Designing a minibinder against a HindI endonuclease subunit-like domain

The starting design is a three-helix minibinder of 66 residues, modelled against a bacterial protein annotated as Type I restriction enzyme HindI endonuclease subunit-like C-terminal domain-containing protein.

Starting design: SEPEARMIFEKVVYALKDLINIVDELGIPEREGERLAVLVGQRTIRANTDDPRTAQRVRELMIAYQ

Target: MLEVFTDEIIDLYHELRKEKESFQGMGINFEEKAFYDILKAIAHKYDFDYPEDKLIHLAKEVKKVVDDKAKYTEWNQRDDIKAELKVDLIILLADNDYPPITKDEVFKEIFDQAEHFKKYSNL

Predicted starting complex, target first:
């Protein structure tokens, strides 16, 4: 059974390589790209234009803020750390002219994505 | 179950993303990268389920990703 999965795994590997190649010129990694996609989708949902270079910068800064809070054991279960993360994200959005009307959705999506990385990134 | 298969699929995806970073950083040839991807993917599935039906569902999720 699993040995027959060889082709499917190889195909998935190459699809993921294509994905990385599609954003490699942006100077970001897979994790930063995930935050970029969230911020871009929210900007599209709320129908506002946000310059591409600022969006890339903001995604990198979001990753840094998340990483700072993720250094604490069980960070995703601690209300004090979650509150600090939310405050830090609100300030970061404001400092980067990302519309404040989006703040609750940005926090929810960023937190969910960060928790997803914690759950599945065992390496 | 479907949630279990989805979890395992996500673990495979993350393991392959980590491998891609290593492959690129070290300049590993494409053929060797593919061999490593197979090893990583197969071990991730085996480590997370003994149920052939769950493993088959993970296979279907890999196909659908494309």

Binder helix 1 lies across target Tyr13, Leu16 and Phe30 and reaches target Tyr120. Helix 2 covers target Thr6, Ile10 and His14, while helix 3 follows target Phe5, Glu8 and Leu12. Every structure and outcome here is a computed prediction, with no binding measurement behind it. Edits always name binder residues, and each mutant is built from and compared with the reference, the best design so far.

Problem. What does Leu16→Phe/Asp18→Arg do?

Solution. Predicted binding is about the same, and the reference stays. Binder Phe16 keeps leucine's contacts with target Leu12, Tyr13 and Leu16 and adds Ile9. Binder Arg18 loses aspartate's contact with target Leu123, and binder Tyr14 loses its hydrogen bond to target His116, so gains and losses may cancel.

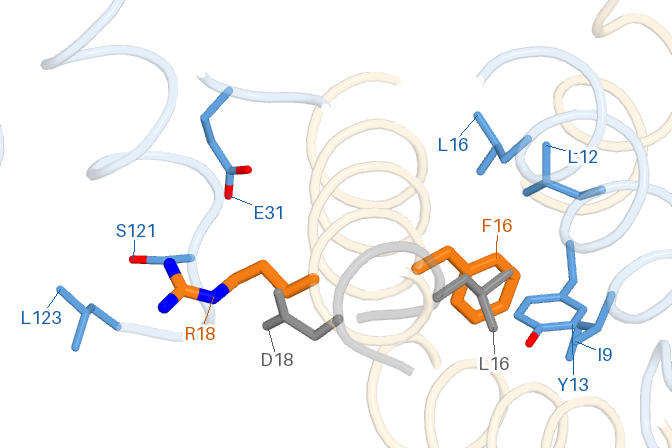
Leu16→Phe/Asp18→Arg, with old side chains gray, new ones orange, and target residues, including Ile9, Tyr13 and Leu123, blue. In every panel, a dashed line is a polar contact in that particular model; a bond that most other predictions lack is treated as absent in the text.

Problem. How does Asp24→Gly/Ala55→Glu/Arg59→Leu fare?

Solution. The predicted effect is neutral, and the edits are dropped. Binder position 24 gives up salt bridges to target Arg17 and Lys20, and position 59 its bridge to target Glu8. Binder Glu55 and Leu59 still rest against target Phe5. These charge pairs appear dispensable here.

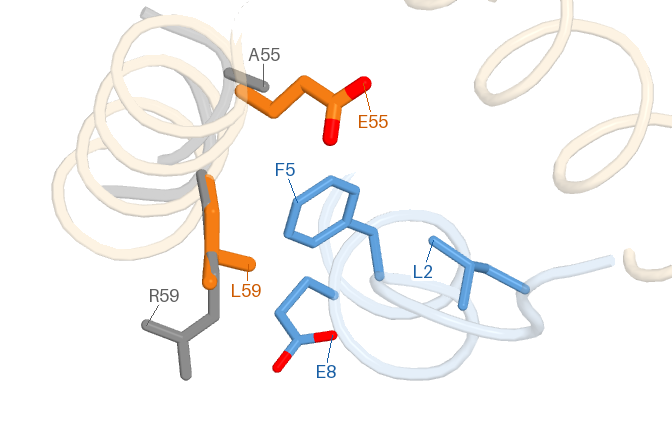
Arg59→Leu and Ala55→Glu beside target Leu2, Phe5 and Glu8.

Problem. What follows from Met62→Phe?

Solution. The mutant is predicted to bind about as well, so methionine stays. The ring retains contact with target Glu8, Ile9 and Leu12 but loses Phe5, suggesting that another large hydrophobic side chain can serve this patch.

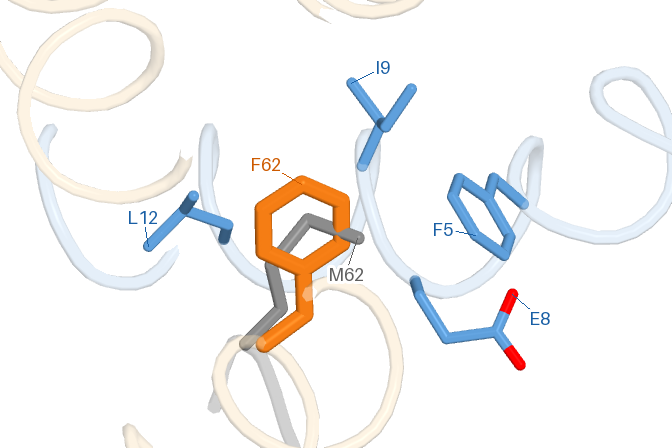
Met62→Phe among target Phe5, Glu8, Ile9 and Leu12.

Problem. What happens with Glu10→Asp/Tyr14→Ser/Gly33→Arg?

Solution. It is predicted to bind far worse and is discarded. In the reference, binder Glu10 meets target Tyr120, binder Tyr14 lies against target His116, Phe117 and Tyr120, and binder Gly33 grazes target Tyr13. The mutant cannot be placed reliably. Losing the ring or crowding the glycine site could be responsible, but neither is isolated.

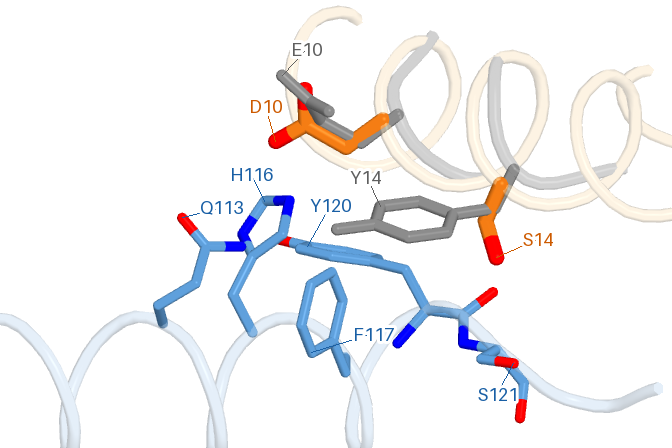
Tyr14→Ser and Glu10→Asp, laid onto the reference pose, near target His116, Phe117 and Tyr120.

Problem. How does Glu10→Arg/Val13→Ile compare?

Solution. Predicted binding hardly moves, and the reference stands. The larger binder Ile13 adds target Leu12 to valine's contact with target Leu16. However, binder Arg10 only brushes target Tyr120, where glutamate packed, and binder Tyr14 loses its hydrogen bond to target His116.

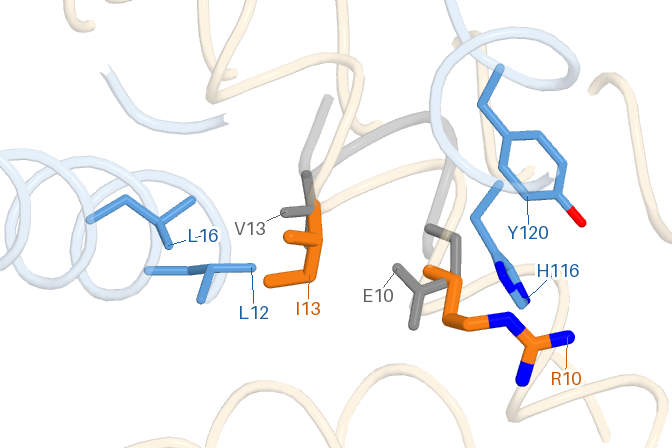
Val13→Ile and Glu10→Arg with target Leu12, Leu16, His116 and Tyr120.

Problem. What comes of Glu30→Gln/Ile63→Thr/Tyr65→His?

Solution. The predicted effect is neutral, and nothing is kept. Binder Gln30 still meets target His14, while binder Thr63 withdraws from target Glu8. Binder His65 keeps target Leu12 but loses Glu15, Leu16 and the hydrogen bond to Glu19. The contacts do not explain why these losses cost so little.

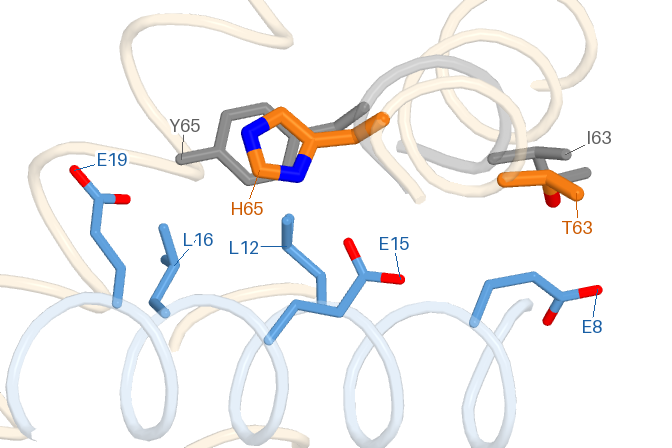
Tyr65→His and Ile63→Thr near target Glu8, Leu12, Glu15 and Glu19.

Problem. What does Val12→Thr/Ala55→Met/Arg59→Asn do?

Solution. It is predicted to bind much like the reference, which stays. Binder position 12 remains marginal, and Met55, like alanine, touches target Phe5. Binder Asn59 contacts target Phe5 and Glu8 without arginine's salt bridge, again suggesting that the bridge matters little.

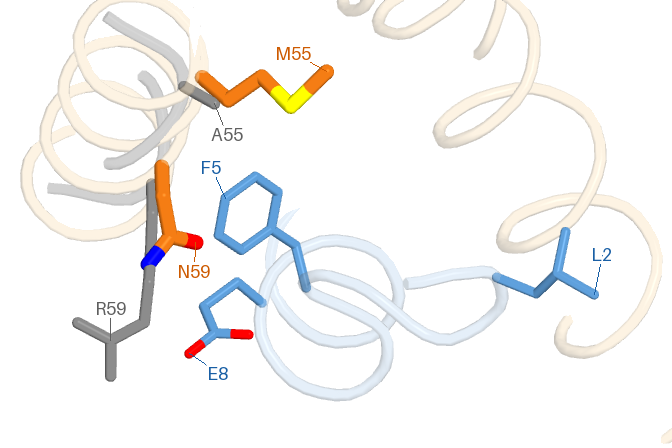
Arg59→Asn and Ala55→Met beside target Leu2, Phe5 and Glu8.

Problem. How does Asn21→Asp fare?

Solution. This mutant is predicted to bind better and becomes the reference. Asparagine, on helix 1, formed a hydrogen bond to target Lys20. Aspartate makes that a salt bridge, packs against target Asn29 and Phe30, and hydrogen-bonds to the Phe30 backbone. The shape scarcely changes, so the gain probably comes from a carboxylate that can both pair with lysine and accept a bond from a backbone NH.

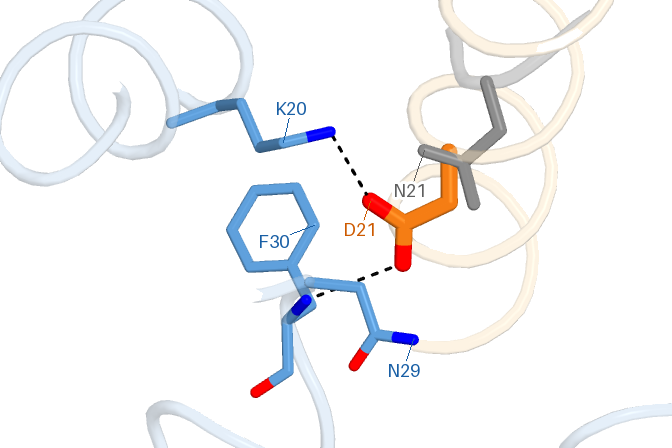
Asn21→Asp with target Lys20, Asn29 and Phe30.

Problem. What follows from Glu30→Lys/Glu34→Lys/Tyr65→Phe?

Solution. The predicted effect is strongly negative, and the edits are dropped. Both binder glutamates contacted target His14, with Glu34 hydrogen-bonding to it and also lying against target Ile10 and Tyr13. Binder Phe65 lacks the hydroxyl to bond with target Glu19. No dependable pose emerges, but since that bond was lost harmlessly before, the charge reversals are the likelier cause.

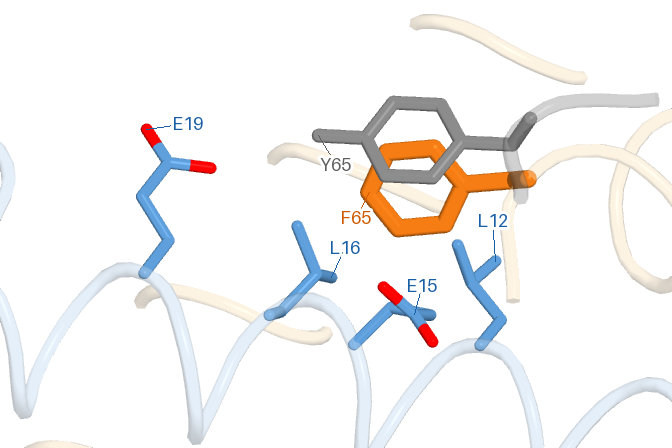
Tyr65→Phe, laid onto the reference pose, near target Leu12, Glu15, Leu16 and Glu19.

Problem. What happens with Glu10→Met/Gln56→Phe?

Solution. The predicted effect is positive, and both edits enter the reference. Binder Met10 lies against target Tyr120 as glutamate did, and its nonpolar chain may suit the ring better. Neighbouring binder Lys11 gains hydrogen bonds to the target Ser121 backbone and, through its own backbone, to target Asn122. Binder position 56 only skims target Phe5 before and after, though neither edit can be credited alone.

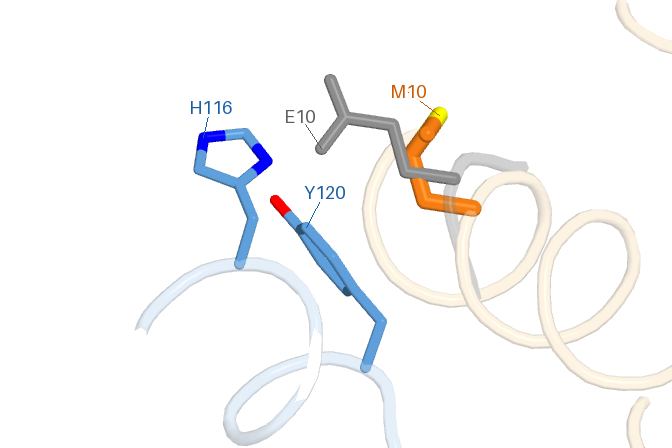
Glu10→Met beside target His116 and Tyr120.

Problem. How does Leu16→Gln compare?

Solution. Predicted binding is essentially unchanged, so leucine stays. The polar glutamine keeps contact with target Leu16 but lets go of target Leu12 and Tyr13. Binder Val13 picks up target Leu12, which may compensate.

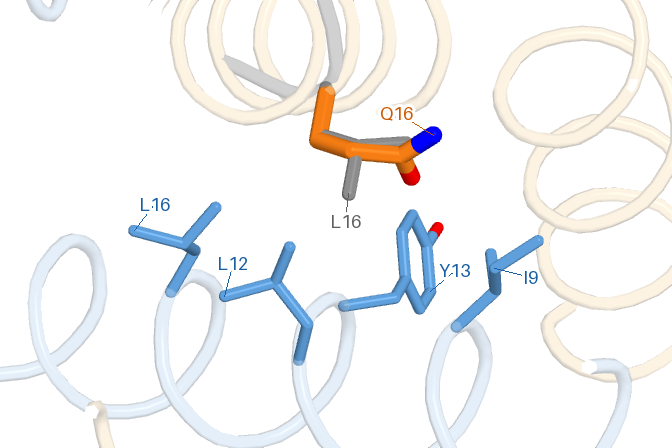
Leu16→Gln among target Ile9, Leu12, Tyr13 and Leu16.

Problem. What comes of Pro3→Ala/Leu16→Gln?

Solution. The predicted effect is again neutral, and neither edit is kept. Binder position 3 has no lasting target contact with either side chain, and binder Gln16 once more retains only target Leu16.

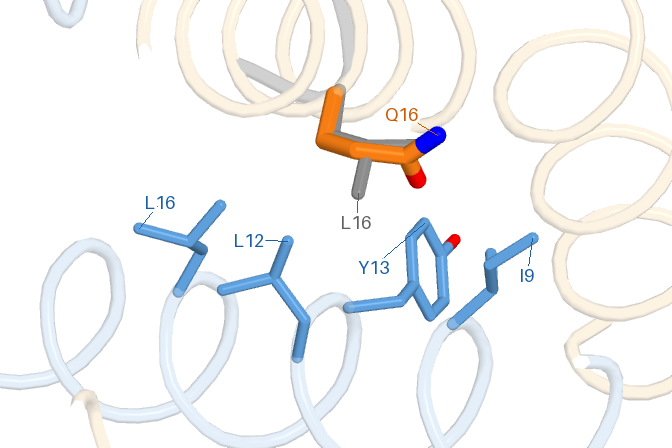
Leu16→Gln with target Ile9, Leu12, Tyr13 and Leu16.

Problem. What does Lys11→Thr/Ile45→Phe/Met62→Glu do?

Solution. The mutant is predicted to bind worse and is set aside. Binder Thr11 still touches target Tyr120 but loses the hydrogen bonds to Ser121 and Asn122. Binder Glu62 abandons target Phe5, Ile9 and Leu12, touching only the like-charged Glu8. Either loss could outweigh the new contact between binder Phe45 and target Phe5.

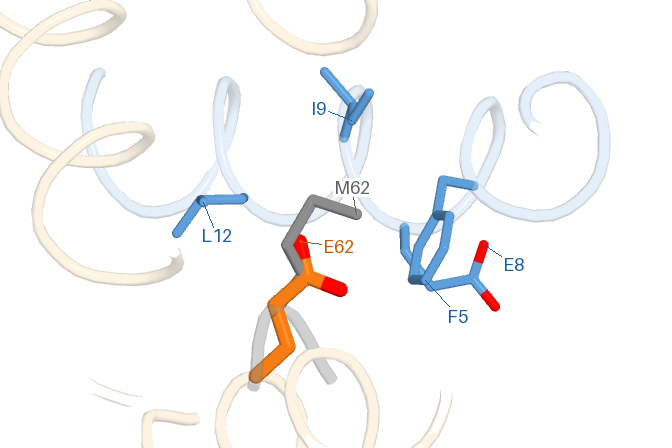
Met62→Glu among target Phe5, Glu8, Ile9 and Leu12.

Problem. How does Lys11→Leu/Ile63→Val fare?

Solution. The predicted effect is negative, so the reference holds. Binder Leu11 keeps target Tyr120 but loses the bonds to Ser121 and Asn122, and binder Met10 slips off that tyrosine. Binder Val63 scarcely reaches target Glu8. Threonine at binder position 63 retreated similarly in a neutral mutant, which points toward the loss of lysine.

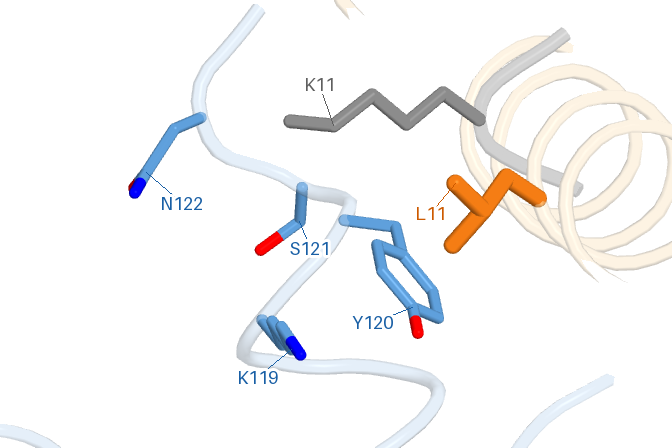
Lys11→Leu near target Lys119, Tyr120, Ser121 and Asn122.

Problem. What follows from Tyr14→His/Thr44→Ile/Arg59→Asn?

Solution. It is predicted to bind better, and all three edits carry forward. Binder His14 keeps a ring against target Phe117 and Tyr120 while releasing His116. Binder Ile44 packs against target Asn122, which threonine only grazed, and binder Asn59 keeps target Phe5 and Glu8 without the salt bridge. The added packing may help, but the edits' shares cannot be separated.

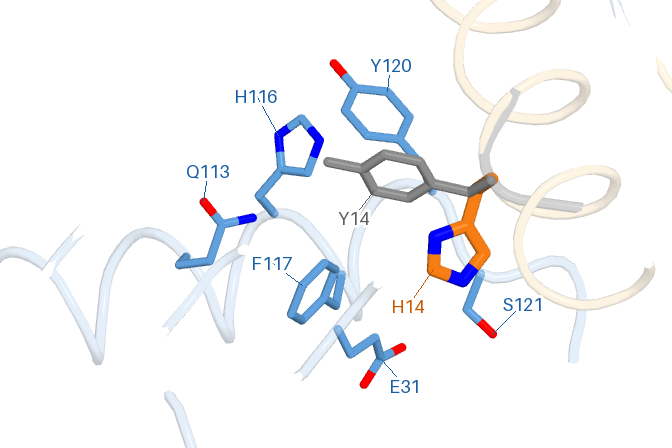
Tyr14→His beside target His116, Phe117 and Tyr120.

Problem. What does Leu16→Gln do in this reference?

Solution. Predicted binding stays level, and leucine is retained. Glutamine again keeps target Leu16 and loses target Leu12 and Tyr13, suggesting that this well-connected binder position is nonetheless tolerant.

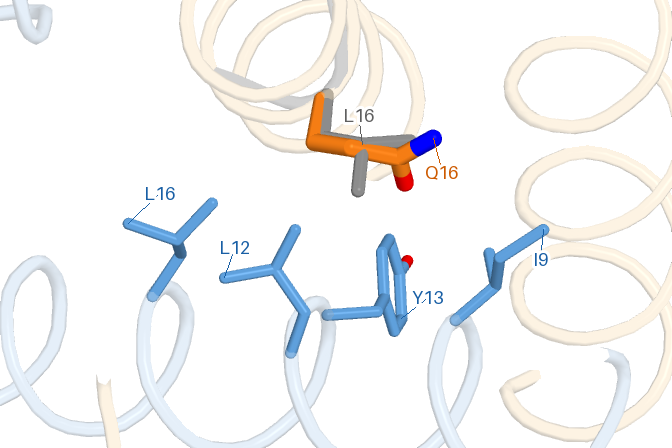
Leu16→Gln near target Ile9, Leu12, Tyr13 and Leu16.

The best design overall carries Glu10→Met/Tyr14→His/Asn21→Asp/Thr44→Ile/Gln56→Phe/Arg59→Asn. It is predicted to bind far better than the start, with a confidently modelled interface.

Final design: SEPEARMIFMKVVHALKDLIDIVDELGIPEREGERLAVLVGQRIIRANTDDPRTAFRVNELMIAYQ

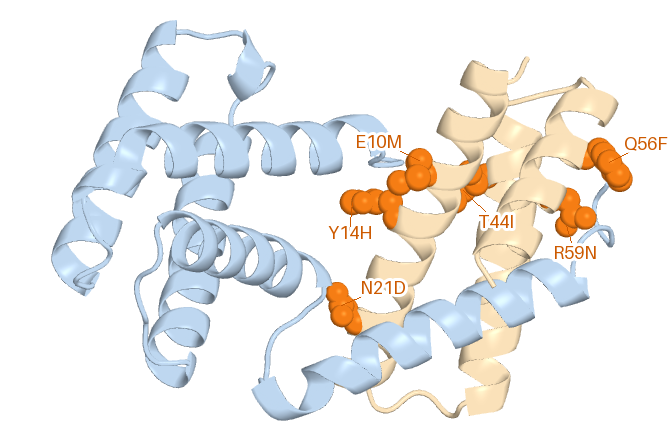
The final complex, with the target pale blue, the binder pale orange, and side chains that differ from the start as orange spheres.

The predictions favor a binder whose first helix holds two sites on this target. At target Lys20 and the Phe30 backbone, they favor aspartate at binder position 21, the only gain traced to a single edit. Around target Phe117 to Asn122, they favor binder methionine at 10, lysine at 11 and a ring at 14, joined by isoleucine at 44 from helix 2, although this evidence comes from combined edits. They also appear to favor a large hydrophobic residue at binder position 62, facing target Ile9 and Leu12, and retaining binder Glu34 beside target His14.

Binder positions 16, 24, 55 and 59 seem more forgiving. The changes to avoid, each seen only alongside other edits, are lysines at binder positions 30 and 34, serine at 14 with aspartate at 10 and arginine at 33, an acid at 62, and threonine or leucine in place of Lys11.